A surface that mixes exposed hydrocarbon with charged side chains poses a double problem: a binder must cover the nonpolar parts without stranding the charges beside them. Such was the largely helical site on a DUF6285 domain-containing protein from an unclassified Hydrogenophaga, where leucines and aromatic rings lay among arginines and glutamates.

Target sequence (possibly a single domain): MQHAPTTPELLRIARLSLLERVLPAVPAGLAREVRMVAHTLAIAQRSWAEQPEAMAAERWRLQALYPADLQQTTEALERRLATELRHWTFGAHAARENLVRAHLRQSTVEKLRENNPKALPASAT

Starting minibinder, 64 residues: DIFRELSKIASSSGDDDDEAFRGILDLARKYINSSNDDDNMILLKIVKQFYYIYIILIDNDDDD

This is the structural model for those sequences.
């Protein structure tokens, strides 16, 4: 076959083959494992397709934490955050603590959306 | 045990996101014993991983 499907298309094809051909043919004791592998492929497919939007949103939140440094890369802003967390003093800056907490929670929510969307609260979608 | 510590944070924090943040960051900083500032990115990764596990725990996922 000479056409070269994209990585998301390959993942979709593999998942469908597992669910439509392999799952009906395996013993009932293996059905859960086959569905788990198919779910893993769906996670990889979503991560491939949705990564640019999540990266842009994460950068926006990081820029809000460091508004004087809008020219820095996302990696540089994350390094500044990591240094700030290393030396964090609880209660010293309540408004900033709220922003940092919101960023960390939203970064986690976006990871859960890729890996386990059922775990998300409804308001996070 | 990291899982047990995160479970304690989940059960004790209730609706208080400030308490969860404090517990998660305090726990993560225990795993950074070095005074080496190069480990700061490791700390951030650990904090994010602990938040990930924490949110799964409070969601009460019954896939067992």
């Amino acid at each position: 076959m000479q056409h070269a499907p994209t990585t998301p298309e390959l993942l979709r094809i593999a998942r469908l083959s597992l669910l439509e051909r392999v799952l009906p043919a395996v013993p009932a004791g293996l059905a859960r494992e086959v569905r788990m592998v198919a779910h893993t492929l769906a996670i990889a497919q979503r991560s491939w397709a949705e990564q640019p939007e999540a990266m842009a949103a994460e950068r926006w939140r990081l820029q809000a934490l460091y508004p004087a440094d809008l020219q820095q890369t996302t990696e540089a802003l994350e390094r500044r955050l990591a240094t700030e967390l290393r030396h964090w003093t609880f209660g010293a800056h309540a408004a900033r603590e709220n922003l940092v907490r919101a960023h960390l929670r939203q970064s986690t929510v976006e990871k859960l959306r890729e890996n386990n969307p059922k775990a998300l609260p409804a308001s996070a979608t | 045990d990291i899982f047990r510590e995160l479970s304690k944070i989940a059960s004790s924090s209730g609706d208080d996101d400030d308490e969860a943040f404090r517990g998660i960051l305090d726990l993560a900083r225990k795993y950074i014993n070095s005074s080496n500032d190069d480990d700061n990115m490791i700390l951030l990764k650990i904090v994010k991983q602990f938040y990930y596990i924490y949110i799964i725990l409070i969601d009460n996922d019954d896939d067992d």

All structures and effects on binding came from computation, so they are plausible estimates and not measurements.

The binder's second helix faced target L85, W88, F90 and the stretch from E97 to L104. Its third helix ran from target E78 and R86 toward T108, L112 and A119.

## Variant 1: R22->W/I55->V

The verdict on R22->W/I55->V was reduced predicted binding. Binder R22 had rested on target F90; tryptophan also reached W88, T89 and E97, but binder F21 and L25 lost contact with F90, as though crowded out. The shorter V55 kept target T108 and let go of L112. Either mutation could have been responsible, and the start remained the running best.

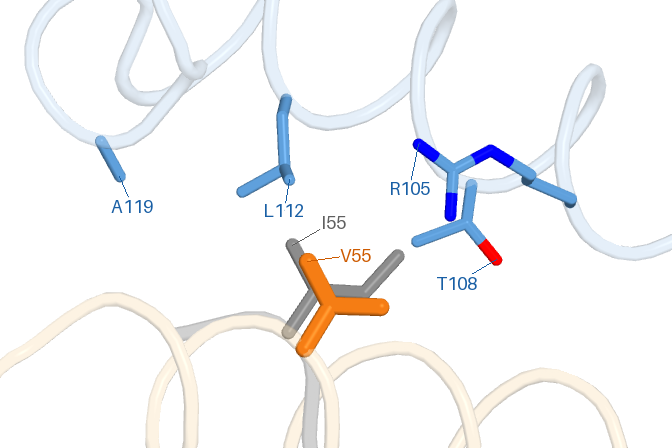
Binder I55->V near target T108 and L112, with the old side chain gray, the new one orange and target residues blue. Only one of the repeated predictions is pictured each time, with dashes for its possible hydrogen bonds; the text goes by what most predictions agree on, which may be fewer bonds.

## Variant 2: S34->D/L43->E

For S34->D/L43->E, the binding outlook was likely negative, and no reliable pose emerged. Binder S34 had hydrogen-bonded through its backbone to target R86, while L43 lay against L85 and R86. A carboxylate beside a leucine may have been costly to strip of water, although the two mutations could not be judged separately.

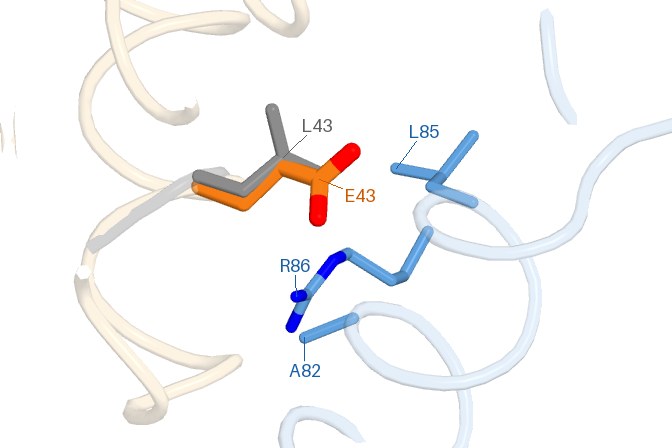
Binder L43->E, overlaid on the earlier pose, beside target A82, L85 and R86.

## Variant 3: N40->D/D59->S

With N40->D/D59->S, the binder was predicted to rank above the running best. Binder N40 had hydrogen-bonded to target T83 and R86. Aspartate, nearly the same shape, kept the T83 bond and formed a salt bridge with R86. S59 added a hydrogen bond to the backbone of target A119, which D59 had only leaned on, and binder D39 paired with target R79. Both mutations were carried forward and shared the credit.

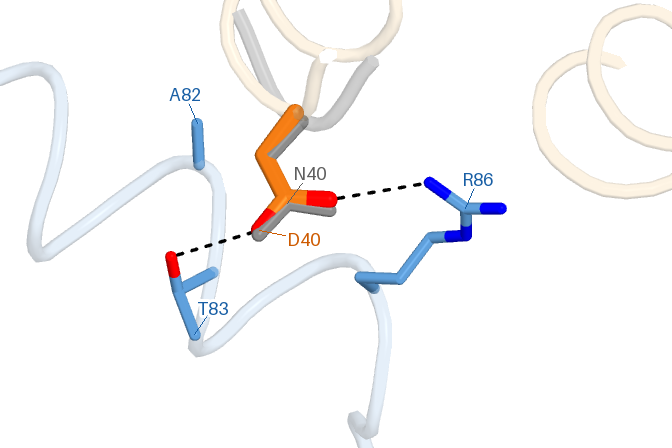
Binder N40->D with target A82, T83 and R86.

## Variant 4: D18->K/D26->I/I42->E/I55->F

As a result of D18->K/D26->I/I42->E/I55->F, computed affinity increased. Binder K18 gave up the salt bridge from D18 to target R101, but also removed an acid from beside target E97. I26 offered target F90 a nonpolar partner in place of aspartate, and position 42 made no lasting contact either way. F55 extended beyond the isoleucine's partners, target T108 and L112, to R105 and P121. Broader nonpolar coverage plausibly helped, and all four mutations were kept.

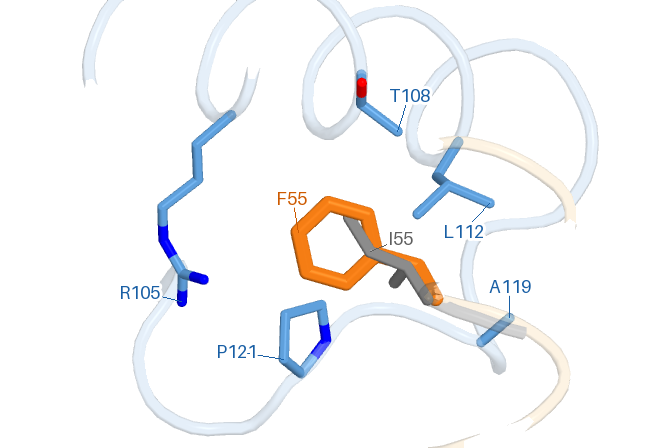
Binder I55->F among target R105, T108, L112, A119 and P121.

## Variant 5: R22->M/L43->F

Predicted binding with R22->M/L43->F held about level. Binder M22 lay on target F90 as arginine had, and F43 met target L85 and R86 as leucine had. These positions apparently tolerated other hydrocarbon shapes, though some packing elsewhere slipped. Neither mutation was adopted.

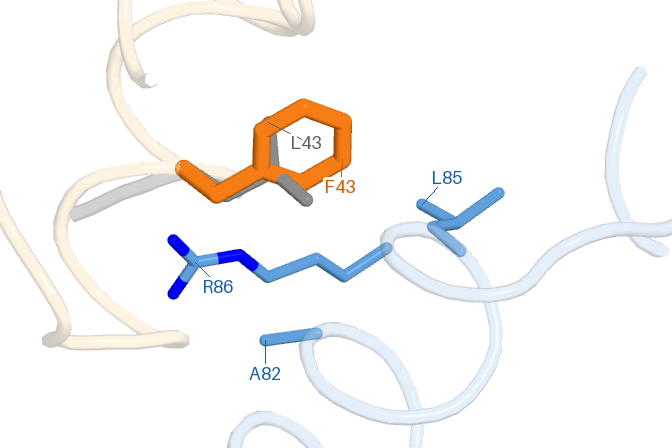
Binder L43->F beside target A82, L85 and R86.

## Variant 6: F21->L/Y52->L

The verdict on F21->L/Y52->L was sharply reduced binding in the prediction. The ring of binder F21 had occupied a pocket lined by target L85, W88, F90, E97, V100, R101 and L104; leucine reached only R101 and L104. Binder L52 kept target L112 and traded K111 for T108. The underfilled pocket seemed the likelier cause, and the pair was dropped.

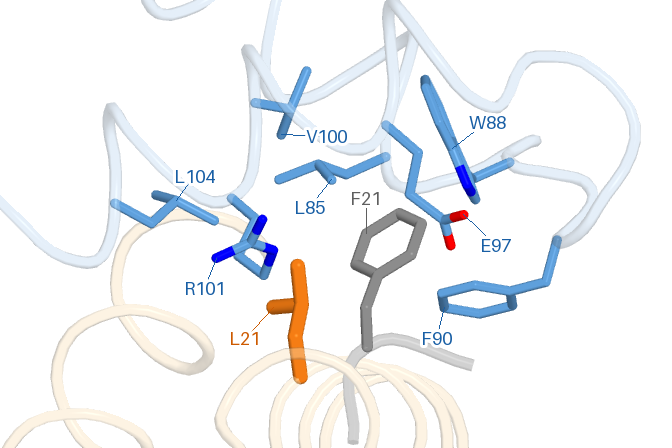
Binder F21->L amid target L85, W88, F90, V100 and L104.

## Variant 7: F21->I

The binding outlook for F21->I was likely strongly negative, and the complex could not be placed with confidence. This lone mutation showed how much the model depended on binder position 21. Isoleucine is hydrophobic, but it branches close to the backbone and presumably lacked the reach and flat face that the ring had presented to the target pocket.

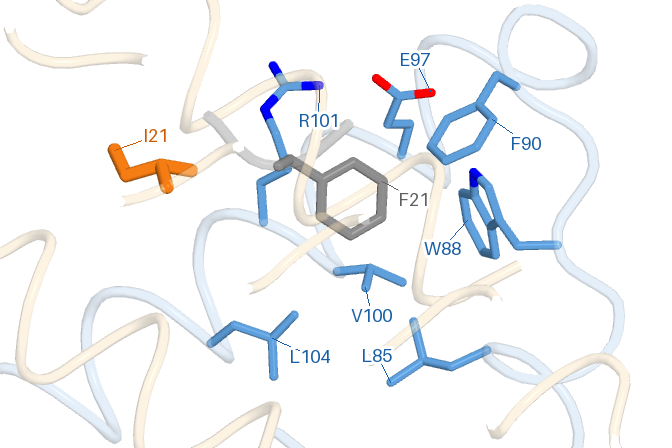
Binder F21->I, overlaid on the earlier pose, near target L85, W88, F90 and L104.

## Variant 8: K48->P

With K48->P, the binder likely ranked below the running best. Binder K48 had formed salt bridges with target E58 and E78, whereas proline merely grazed T108. Proline also lacks the amide hydrogen that a helix needs, so the predicted loss could have reflected a distorted third helix as well as missing charge pairs.

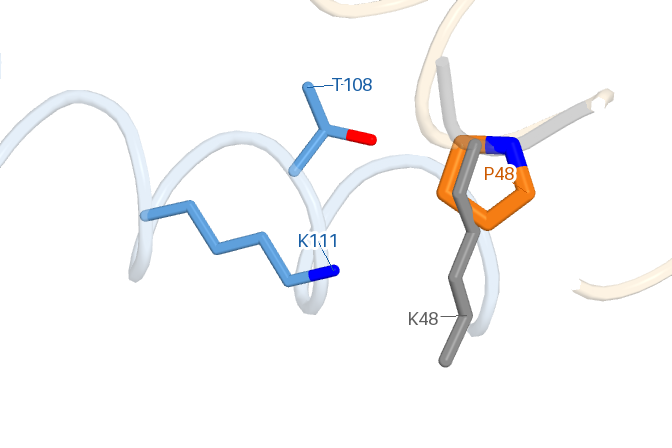
Binder K48->P near target T108 and K111, with the old binder overlaid on the new pose.

## Variant 9: R29->M/I32->V/M41->E/Y52->F

As a result of R29->M/I32->V/M41->E/Y52->F, expected affinity fell steeply, leaving no trustworthy pose. Methionine could not reproduce the hydrogen bonds from binder R29 to the backbone of target L85, R86 and W88. E41 put an acid where M41 had lain against target E78 and R79. Binder I32 had only brushed target R86, and Y52, which had rested on target K111 and L112, lost just its hydroxyl. The first and third mutations looked most disruptive, but none was isolated.

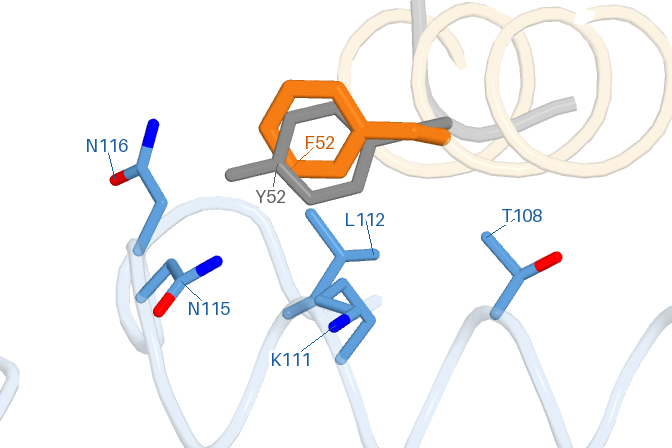
Binder Y52->F, overlaid on the earlier pose, near target K111, L112 and N115.

## Variant 10: R29->Y/I32->M/D40->T/F55->L

Modelled binding with R29->Y/I32->M/D40->T/F55->L worsened greatly. Binder Y29 retained the hydrogen bond to the backbone of target L85 but not those to R86 and W88, and M32 remained marginal. T40 touched only target A82, abandoning the bonds to T83 and R86, while L55 fell short of target R105 and P121. Several anchors weakened together, so none could be singled out.

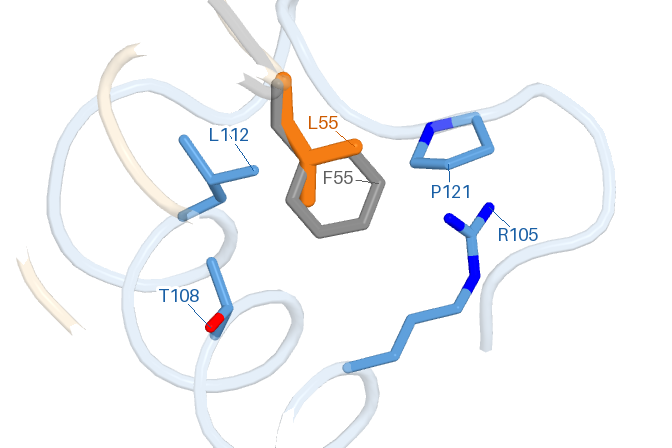
Binder F55->L with target R105, T108, L112 and P121.

## Variant 11: K18->Y/F21->M/L25->P

The verdict on K18->Y/F21->M/L25->P was much weaker predicted binding. Binder Y18 scarcely met target R101, on which lysine had rested. M21 lay against target R101 and R105, away from the pocket's nonpolar lining. P25 lost the leucine's hold on target L85, W88 and F90 and may have bent the second helix. The hydrophobic patch was left largely uncovered.

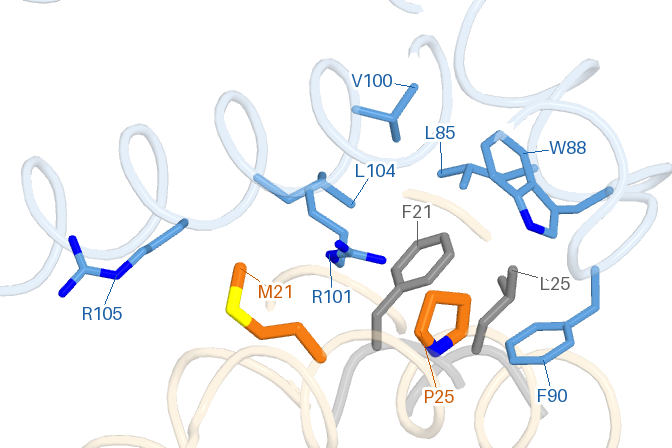
Binder F21->M/L25->P facing target L85, W88, F90, R101 and R105.

## Variant 12: F21->L/I26->M

For F21->L/I26->M, the binding outlook was likely negative. Binder L21 again reached only target R101 and L104, and M26 lost the isoleucine's contact with F90. The decline was milder than in variant 6, but leucine had now fared poorly alongside two different mutations, consistent with a preference for a ring. Variant 4 remained the running best.

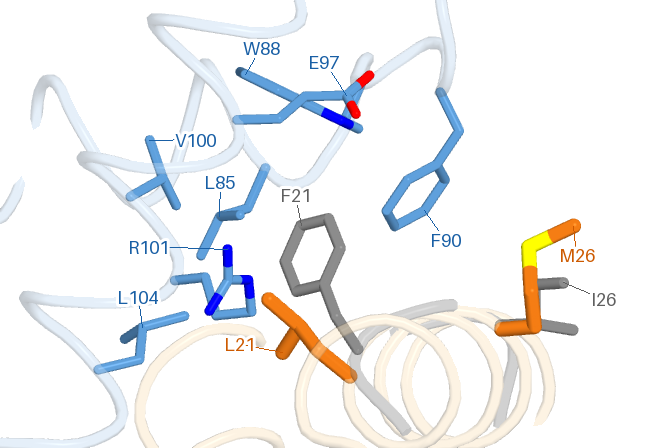
Binder F21->L/I26->M near target W88, F90, R101 and L104.

## Variant 13: D37->I/D38->K/I53->D

With D37->I/D38->K/I53->D, the binder was expected to rank above the running best. In the binder's loop, I37 kept a backbone hydrogen bond to target R86, and K38 replaced the aspartate's salt bridge to R86 with another backbone bond. Position 53 had no stable partner before or after. The contacts did not explain the gain, though thinning the loop's clustered acids may have eased internal repulsion. All three mutations were carried forward.

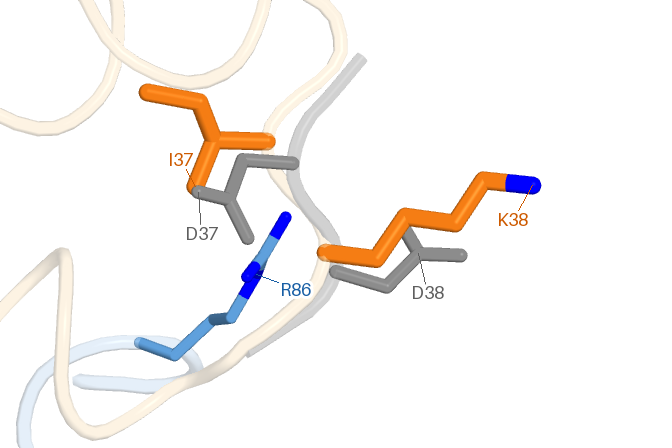
Binder D37->I/D38->K beside target R86.

## Variant 14: F21->Y

As a result of F21->Y, predicted affinity increased. Binder Y21 kept target E97, R101 and L104 but no longer packed against L85, W88, F90 or V100. Meanwhile binder R22 gained a salt bridge with target E97, and binder K48 reached L104. A ring bearing a hydroxyl may have suited the pocket's charged rim, so filling its whole lining was evidently not required. The gain belonged to this mutation alone, and it was kept.

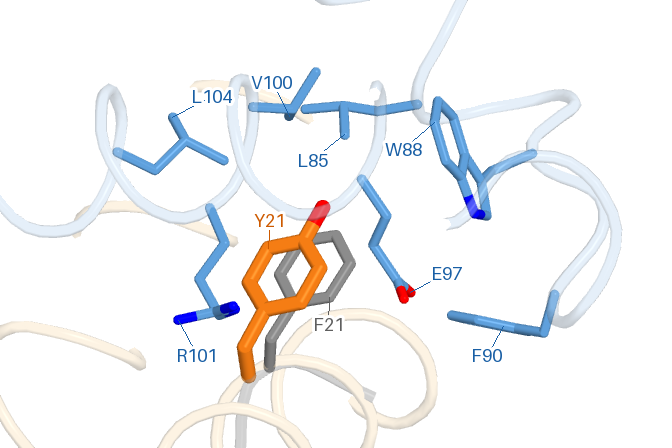
Binder F21->Y among target W88, F90, E97, R101 and L104.

## Variant 15: I26->R/N60->I

Computed binding with I26->R/N60->I held roughly steady. Binder R26 lay on target F90 as isoleucine had, which fitted arginine's ability to pack against aromatic rings. Position 60 made no persistent contact in either form, and the running best was unchanged.

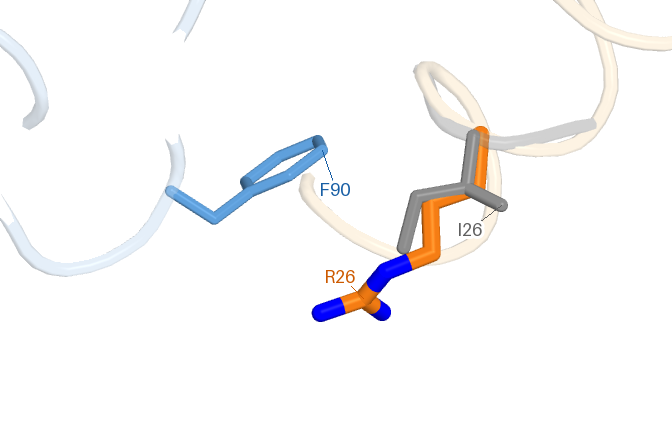
Binder I26->R beside target F90.

## Variant 16: D17->Q/L43->E/Y51->T

The verdict on D17->Q/L43->E/Y51->T was greatly reduced predicted binding. Neutral Q17 lost the binder's salt bridge to target R105. Binder E43 gained one with target R86 but left L85, and T51 touched T108 in place of the tyrosine's partners, target L104 and R105. The new charge pair did not offset the combined losses, and the variant was discarded.

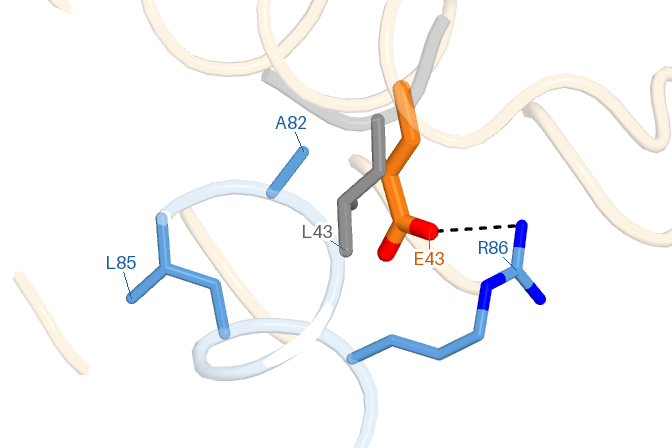
Binder L43->E with target A82, L85 and R86.

## What the site favored

Variant 14 was the best overall, with a confidently modelled interface and far better predicted binding than the start. It combined D18->K/F21->Y/D26->I/D37->I/D38->K/N40->D/I42->E/I53->D/I55->F/D59->S.

Final sequence: DIFRELSKIASSSGDDDKEAYRGILILARKYINSSNIKDDMELLKIVKQFYYDYFILISNDDDD

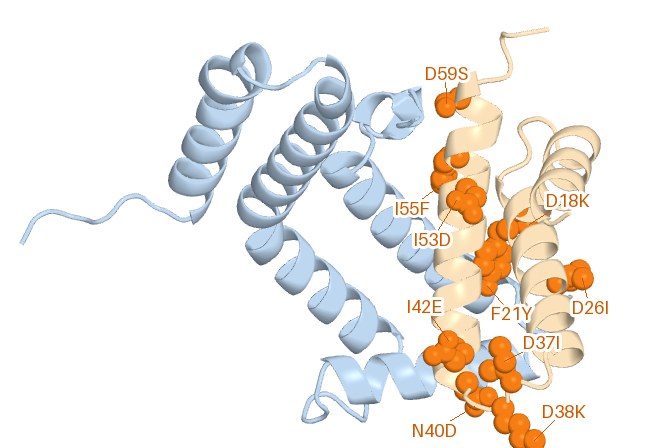
The final complex, with the target pale blue, the binder pale orange and side chains that differ from the start as orange spheres.

The predictions favored an aromatic ring at binder position 21 against target R101 and L104, with tyrosine ahead of phenylalanine. Around it, the preferred designs had binder L25 covering target L85, W88 and F90, a nonpolar residue at 43 against L85, and rings at 51, 52 and 55 along the target from L104 to P121. Binder positions 22 and 26, beside target F90, appeared more permissive.

The favored polar contacts were binder D40 with target T83 and R86, binder K48 with target E58 and E78, binder D17 with target R105, and binder R29 with the target backbone near W88. Most of these assignments rested on mutations made in groups. The predictions argued against aliphatic residues at binder position 21, smaller side chains at 51 and 55, an acid at 43, and proline within either contacting helix.